# Reading a Nanobody Interface, One Replacement at a Time

## The target and its site

The target is a crp-type helix-turn-helix domain from a Lachnospiraceae protein, a kind of fold best known for binding DNA. The chain used here may be only one domain of the full protein.

Target sequence: MIEEKELDLFLTDNYKVLSLMNKPCYLVGGTYTSITQKEIADALGFNIMKANSIIKRLIEMGYVHAIEKHRGRYIVTEKAKAIIEKIER

The binder is a nanobody, a single antibody domain that reaches its target mainly through three loops, CDR1 to CDR3. Numbers simply count along each chain and follow no antibody scheme.

Starting binder sequence: QVQLVESGGGLVQAGGSLRLSCAASGFSVSDNGFAWYRQAPGKEREWVAAIQSLGNLIKYADSVKGRFTISRDNAKNTVYLQMNSLKPEDTAVYYCYVNIDRKYWGQGTQVTVSA

The site centers on a target helix that offers Leu7, Phe10 and Leu11 as a greasy strip. Asp8 and Lys16 add charge nearby, while Ile2 and Ile87 sit at one edge. In the starting design, CDR1 and CDR3 meet Leu11, and CDR2 spans Phe10, Lys16 and Ile87.

Every structure and verdict below is a prediction model's opinion of the interface, not something measured at the bench. Each variant is compared with the working design, meaning the best one so far.

## CDR1 against Leu11

What happens with tryptophan in place of Ala35? This small CDR1 residue of the binder rests against the target's Leu11. Predicted binding is reduced by a wide margin, and the working design stays as it is. The model finds no arrangement it trusts, so there are no new contacts to read. A likely reason is size: tryptophan is far bulkier than alanine and may not fit here.

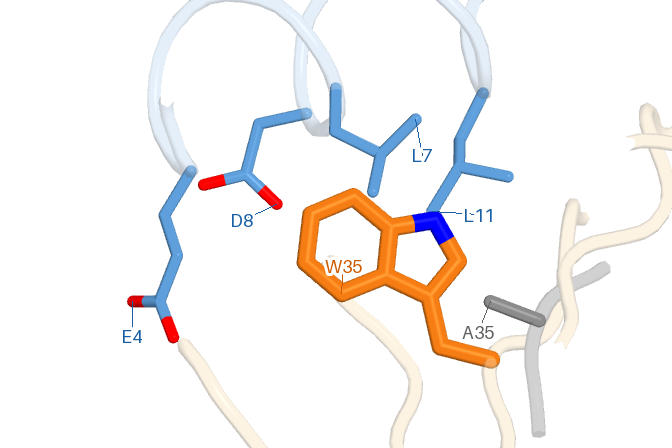
Tryptophan in place of Ala35 (old side chain gray, new one orange), with target residues Glu4, Leu7, Asp8 and Leu11 in blue. Each close-up shows one of several predicted models, with close polar atoms joined by dashes; the text counts only contacts that most of the models share.

What if the binder takes valine in place of Phe34, serine in place of Ala35 and tryptophan in place of Ser53 together? Phe34 only grazes the target's Leu11, Ala35 lies against it, and Ser53 in CDR2 hydrogen-bonds to the target's Lys16. This variant also comes out far behind in the prediction and is dropped. Its pose is too uncertain to show what replaces those contacts. Losing the Ser53 hydrogen bond may hurt, but the three replacements cannot be separated.

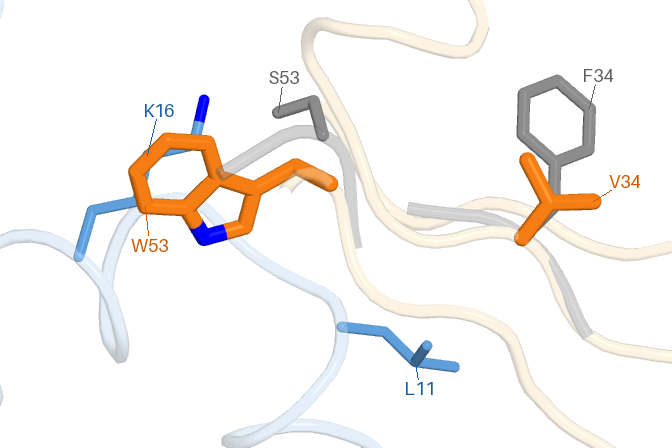
Tryptophan in place of Ser53 and valine in place of Phe34, with target residues Leu11 and Lys16.

## CDR2 across Phe10 and Lys16

Can CDR2 take valine in place of Ala50, phenylalanine in place of Leu54 and isoleucine in place of Leu57? In the working design, Ala50 touches the target's Leu7 and Phe10, Leu54 covers Lys16, and Leu57 meets Phe10. Predicted binding is improved, and all three replacements are carried forward. Val50 now also reaches Leu11, Phe54 spreads over Tyr15, Lys16, Leu20 and Leu44, and Ile57 touches Phe10, Tyr15 and Ile87. The hydrogen bond from Ser53 to Lys16 disappears. The broader nonpolar contact probably outweighs that loss, though the gain belongs to the group.

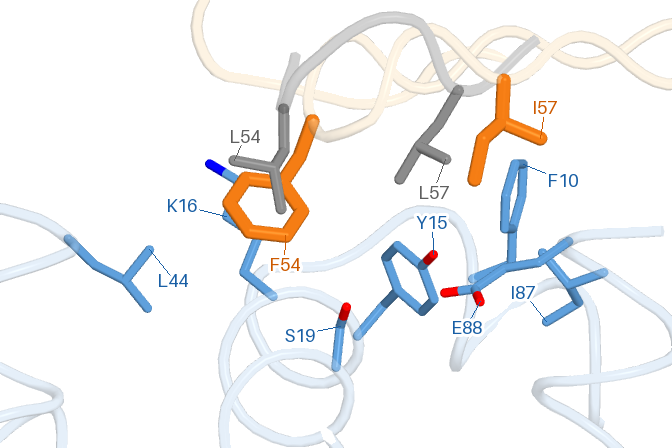
Isoleucine in place of Leu57 and phenylalanine in place of Leu54, with target residues Phe10, Tyr15, Lys16, Ser19, Leu44, Ile87 and Glu88.

How does the binder respond to methionine in place of Phe34, arginine in place of Gln52 and lysine in place of Tyr97? Phe34 still makes only slight contact with Leu11. The Gln52 side chain hydrogen-bonds to the backbone of the target's Phe10 and lies against Phe10 and Tyr15. Tyr97, in CDR3, hydrogen-bonds to Asp8 and covers Leu11. The variant falls far behind in the prediction and is not kept. No dependable pose emerges. Putting a charged lysine where an aromatic ring meets Leu11 is one plausible cost, but the blame cannot be divided.

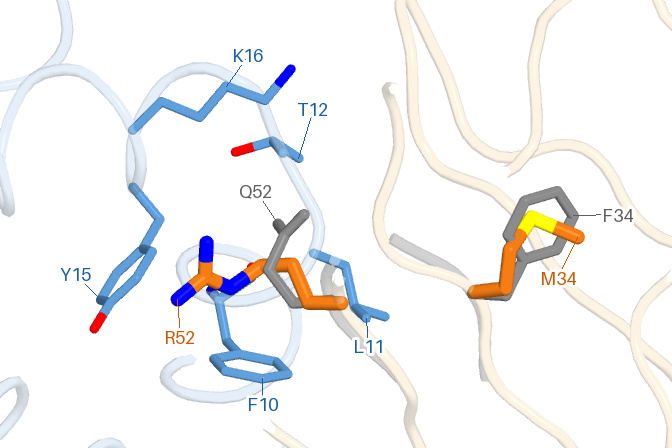
Arginine in place of Gln52 and methionine in place of Phe34, with target residues Phe10, Leu11, Thr12, Tyr15 and Lys16.

Would lysine in place of Val50 work? Val50 sits against the target's Leu7, Phe10 and Leu11. Predicted binding is greatly reduced, so valine stays. The model cannot place the variant reliably. With only one replacement made, the inference is cleaner: a positive charge is poorly matched to three nonpolar neighbors.

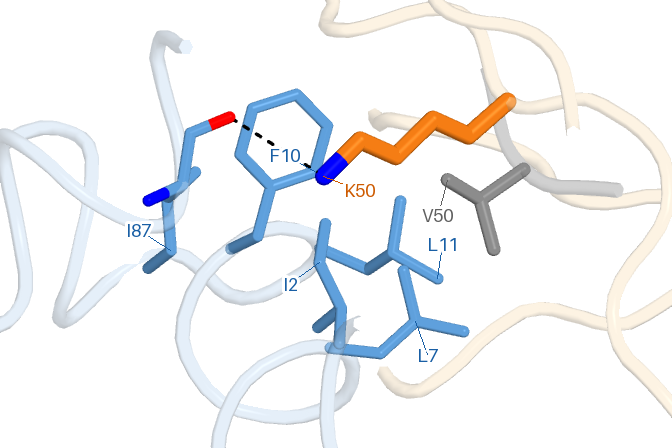
Lysine in place of Val50, with target residues Ile2, Leu7, Phe10, Leu11 and Ile87.

What about asparagine in place of Phe34, tyrosine in place of Ala35 and isoleucine in place of Lys59? Phe34 and Ala35 touch the Leu11 area lightly. Lys59, at the edge of CDR2, lies against the target's Ile2 and Ile87, and its side chain hydrogen-bonds to the backbone of Ile87 and Arg89. The result is far behind the working design, which does not change. Again the predicted complex is too unsure to supply contacts. Tyrosine's bulk at position 35 may contribute, as tryptophan's may have earlier, but the other two replacements could matter as well.

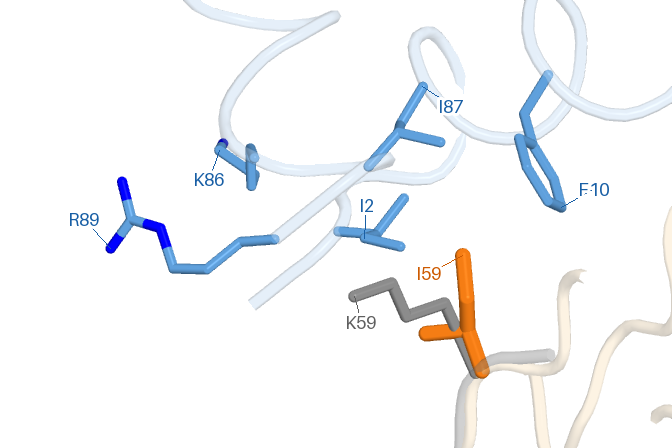
Isoleucine in place of Lys59, laid onto the earlier design's pose, with target residues Ile2, Phe10, Lys86, Ile87 and Arg89.

## The CDR1 tip and the CDR2 core

Does glutamine in place of Gly33 suit the tip of CDR1? Gly33 has no side chain to offer, and joins the target's Leu11 through a backbone-to-backbone hydrogen bond. This variant comes out ahead in the prediction, and Gln33 is carried forward. The backbone bond is gone, but Gln33 now covers Leu11 and hydrogen-bonds to Lys16. Ser53 regains its own hydrogen bond to Lys16, while Trp47 loses one to the backbone of Ile2. A polar side chain beside a charged lysine is a reasonable explanation.

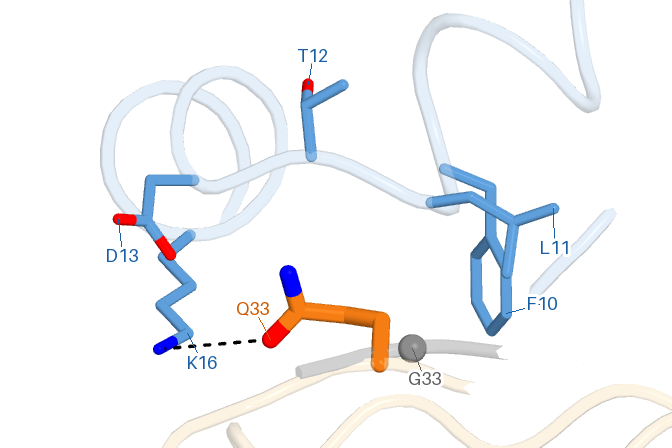
Glutamine in place of Gly33, with target residues Phe10, Leu11, Thr12, Asp13 and Lys16.

Does it matter if the binder has leucine in place of Ile51? This CDR2 residue has only a faint contact with the target's Phe10. Predicted binding is improved, and Leu51 joins the working design. The new side chain is just as marginal, grazing Phe10 and Leu11. The contacts do not explain the gain.

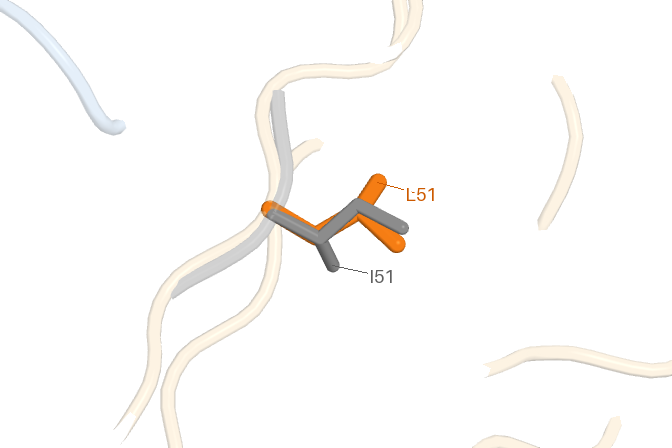
Leucine in place of Ile51, with no target residue close enough to be drawn.

## The CDR2 edge near Ile87

What does leucine in place of Lys59 do? Lys59 touches the target's Ile2 and Ile87 and hydrogen-bonds to the backbone of Ile87. Predicted binding drops sharply, and lysine is retained. Leu59 does touch Ile2, Phe10 and Ile87, but the hydrogen bond is lost. Elsewhere, Trp47 leaves Ile2, Gln52 no longer lies against Phe10, and the salt bridge from the binder's Lys103 to the target's Asp8 breaks. These shifts hint that leucine fits poorly among its present neighbors.

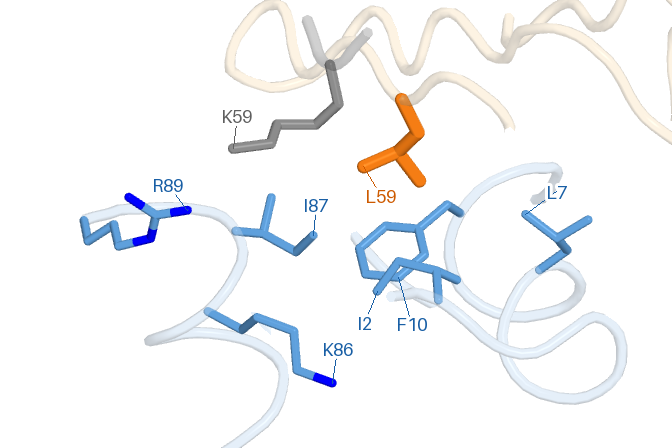
Leucine in place of Lys59, with target residues Ile2, Leu7, Phe10, Lys86, Ile87 and Arg89.

Does the picture change with asparagine in place of Asp31, isoleucine in place of Phe34 and leucine in place of Lys59? Asp31 hydrogen-bonds to the target's Lys16 through its backbone, Phe34 grazes Leu11, and Lys59 keeps the contacts just described. The variant ends up well behind and is set aside. Asn31 preserves the backbone bond and Ile34 still grazes Leu11. Leu59 meets Phe10 and Ile87, but the Lys103 salt bridge is again missing. The contacts do not show which replacement costs most.

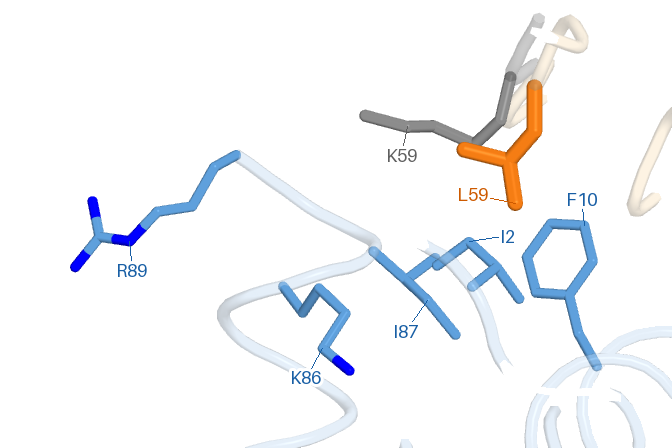
Leucine in place of Lys59, with target residues Ile2, Phe10, Lys86, Ile87 and Arg89.

And isoleucine in place of both Ala35 and Val50, with histidine in place of Lys59? Ala35 rests against Leu11, Val50 against Leu7, Phe10 and Leu11, and Lys59 holds the Ile87 edge. Predicted binding suffers a large loss, leaving the working design intact. The interface cannot be modelled with any certainty. Extra bulk at positions 35 and 50 may crowd the helix, though histidine could share the blame.

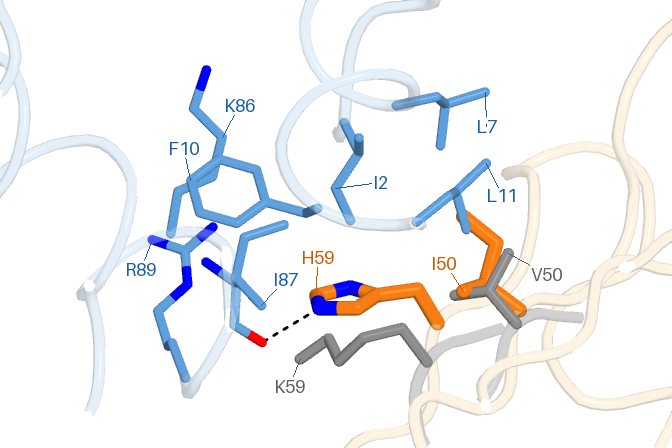
Histidine in place of Lys59 and isoleucine in place of Val50, with target residues Ile2, Leu7, Phe10, Leu11, Lys86, Ile87 and Arg89.

Can the binder accept asparagine in place of Gln52 and leucine in place of both Phe54 and Ile57? Gln52 hydrogen-bonds to the backbone of Phe10 and touches Phe10 and Tyr15. Phe54 covers Lys16, Ser19, Leu20, Lys23 and Leu44, and Ile57 meets Phe10 and Glu88. The prediction puts this variant far behind, and none of it is kept. No trustworthy contacts remain to compare. Asparagine is shorter than glutamine and may miss the Phe10 backbone, but the test does not isolate it.

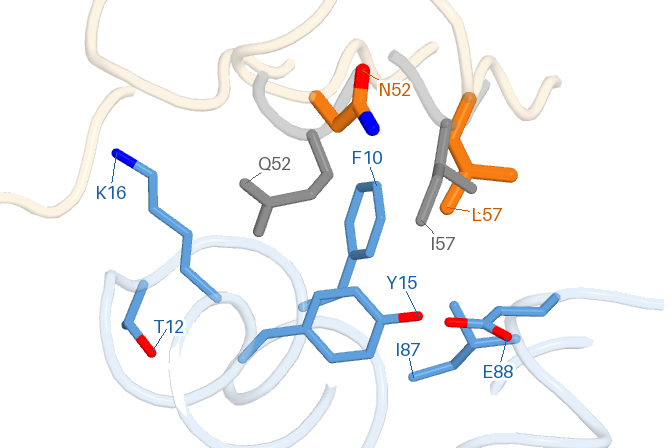
Leucine in place of Ile57 and asparagine in place of Gln52, with target residues Phe10, Thr12, Tyr15, Lys16, Ile87 and Glu88.

## CDR1 and CDR2 side by side

What does isoleucine in place of Phe34 do by itself? Phe34 only grazes the target's Leu11. Predicted binding is reduced, though not drastically, and phenylalanine stays. Ile34 grazes Leu11 just as before, while the salt bridge between Lys103 and Asp8 is lost. The direct contact does not account for the result; the missing aromatic ring may matter within the binder itself.

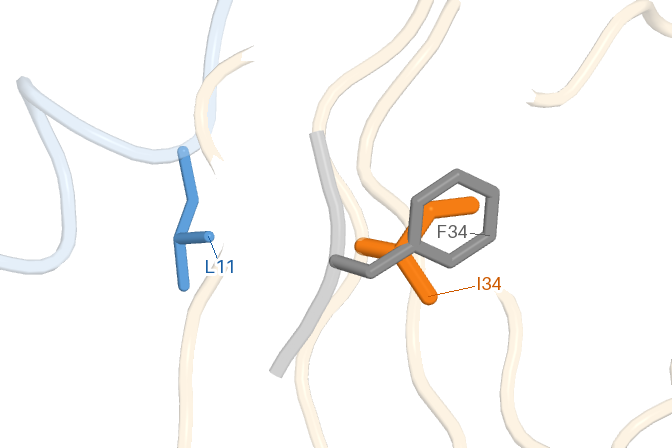
Isoleucine in place of Phe34, with target residue Leu11.

What if asparagine in place of Asp31 and leucine in place of Lys59 are joined by alanine in place of Val50? Asp31 offers its backbone to Lys16, Val50 covers Leu7, Phe10 and Leu11, and Lys59 holds Ile87. This variant comes out ahead, and all three replacements are carried forward. Asn31 keeps the backbone bond, Ala50 touches only Phe10, and Leu59 meets Phe10 and Ile87. The Lys103 salt bridge is absent here too, so its loss need not be decisive. Smaller Ala50 may make room for Leu59, but neither Ala50 nor Asn31 is tested alone in this setting.

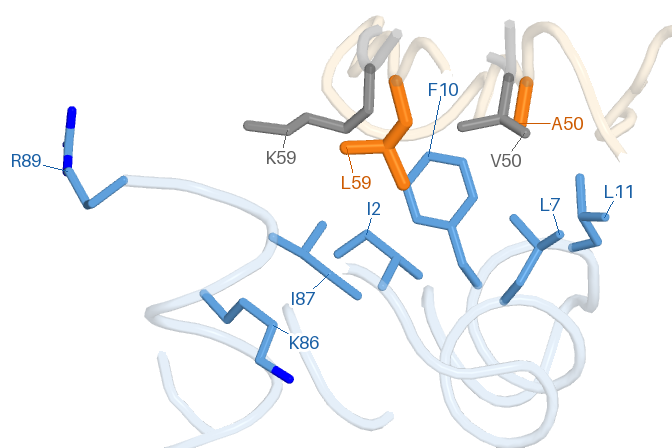
Leucine in place of Lys59 and alanine in place of Val50, with target residues Ile2, Leu7, Phe10, Leu11, Lys86, Ile87 and Arg89.

## CDR3 and the outer contacts

Does the binder need the hydroxyl of Tyr97, or will phenylalanine in place of Tyr97 do? In the working design, this CDR3 residue lies against the target's Leu11 and no longer bonds to Asp8. Predicted binding is essentially unchanged, and tyrosine is kept. Phe97 covers Leu11 in the same way, which suggests that the aromatic ring does most of the work.

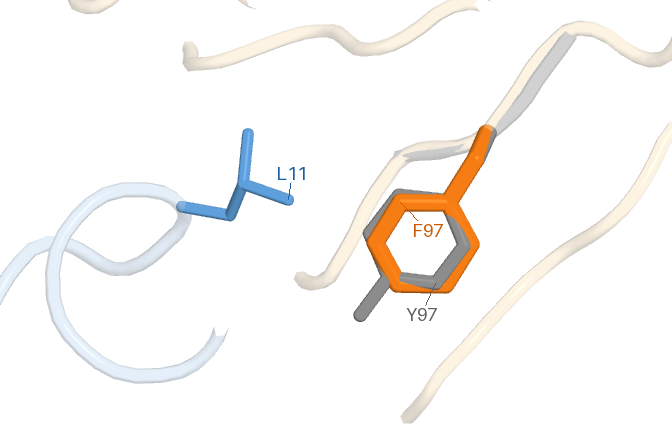
Phenylalanine in place of Tyr97, with target residue Leu11.

Is there room for phenylalanine in place of Leu59? Leu59 touches the target's Phe10 and Ile87. The variant comes out behind, and leucine remains. Phe59 meets Ile2 instead, giving up both earlier partners. The larger ring probably cannot settle where leucine does.

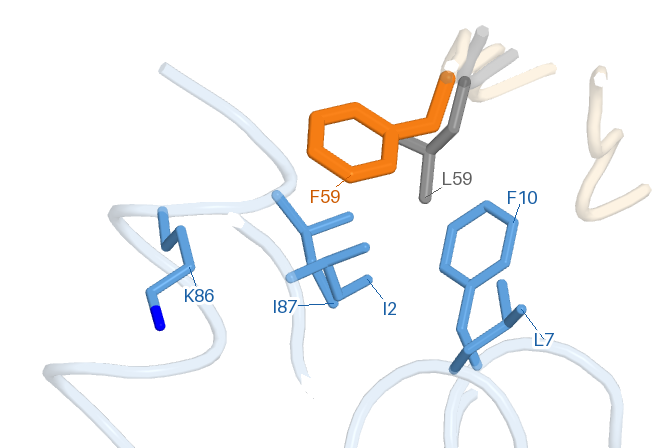
Phenylalanine in place of Leu59, with target residues Ile2, Leu7, Phe10, Lys86 and Ile87.

How do lysine in place of Ala35, asparagine in place of Ile57 and glycine in place of Asn99 fare together? Ala35 rests against Leu11, Ile57 against Phe10 and Glu88, and Asn99, in CDR3, against Thr12. Predicted binding is reduced by a wide margin, and the working design stands. The model offers no reliable pose. A charge facing Leu11 is a likely problem, but all three replacements remove something.

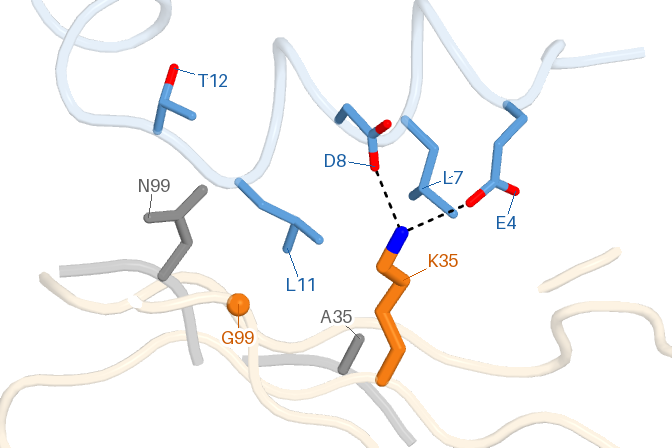
Lysine in place of Ala35 and glycine in place of Asn99, with target residues Glu4, Leu7, Asp8, Leu11 and Thr12.

## The finished interface

The overall best is the design that gained Asn31, Ala50 and Leu59, on top of the earlier Gln33, Leu51, Phe54 and Ile57. Position 50 is thus back to its starting alanine. The prediction places this design far ahead of the starting one, with a confidently modelled interface. Gln33 now hydrogen-bonds to the target's Asp13 rather than Lys16.

Final binder sequence: QVQLVESGGGLVQAGGSLRLSCAASGFSVSNNQFAWYRQAPGKEREWVAALQSFGNIILYADSVKGRFTISRDNAKNTVYLQMNSLKPEDTAVYYCYVNIDRKYWGQGTQVTVSA

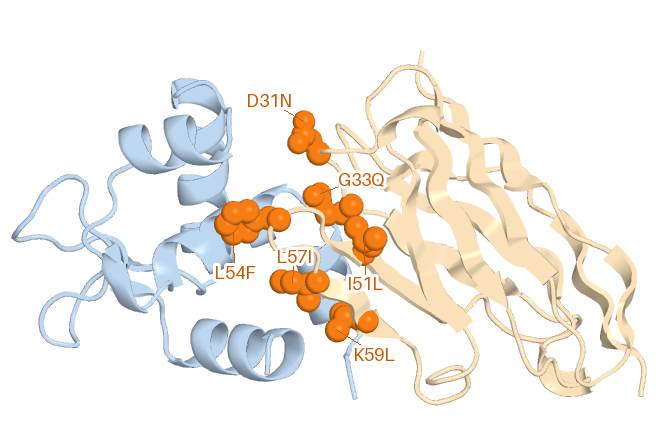
The whole final complex, target pale blue and binder pale orange, with the side chains that differ from the start as orange spheres.

## What this target wants from a binder

The predictions favor a mostly nonpolar surface against Leu7, Phe10 and Leu11, framed by a few polar contacts. Position 35 favors small alanine: tryptophan alone fails badly, and every other replacement there fails in company. Position 50 favors a small nonpolar residue and rejects lysine. Alanine and valine both appear in improved designs, and the better choice may depend on position 59.

At position 59, leucine does well only alongside Asn31 and Ala50, so it is best treated as part of a set; phenylalanine is too much there. Phe54 and Ile57 give CDR2 broad contact, though their benefit is shown only jointly. Gln52 is worth keeping for its bond to the Phe10 backbone, with the caution that its replacements were never tried alone.

In CDR1, Gln33 adds useful polar reach, and Phe34 is favored over isoleucine despite its faint contact. In CDR3, position 97 favors an aromatic ring, with or without the hydroxyl. Above all, the predictions advise against placing charge on the greasy strip or bulk at position 35, and against judging a replacement without its neighbors.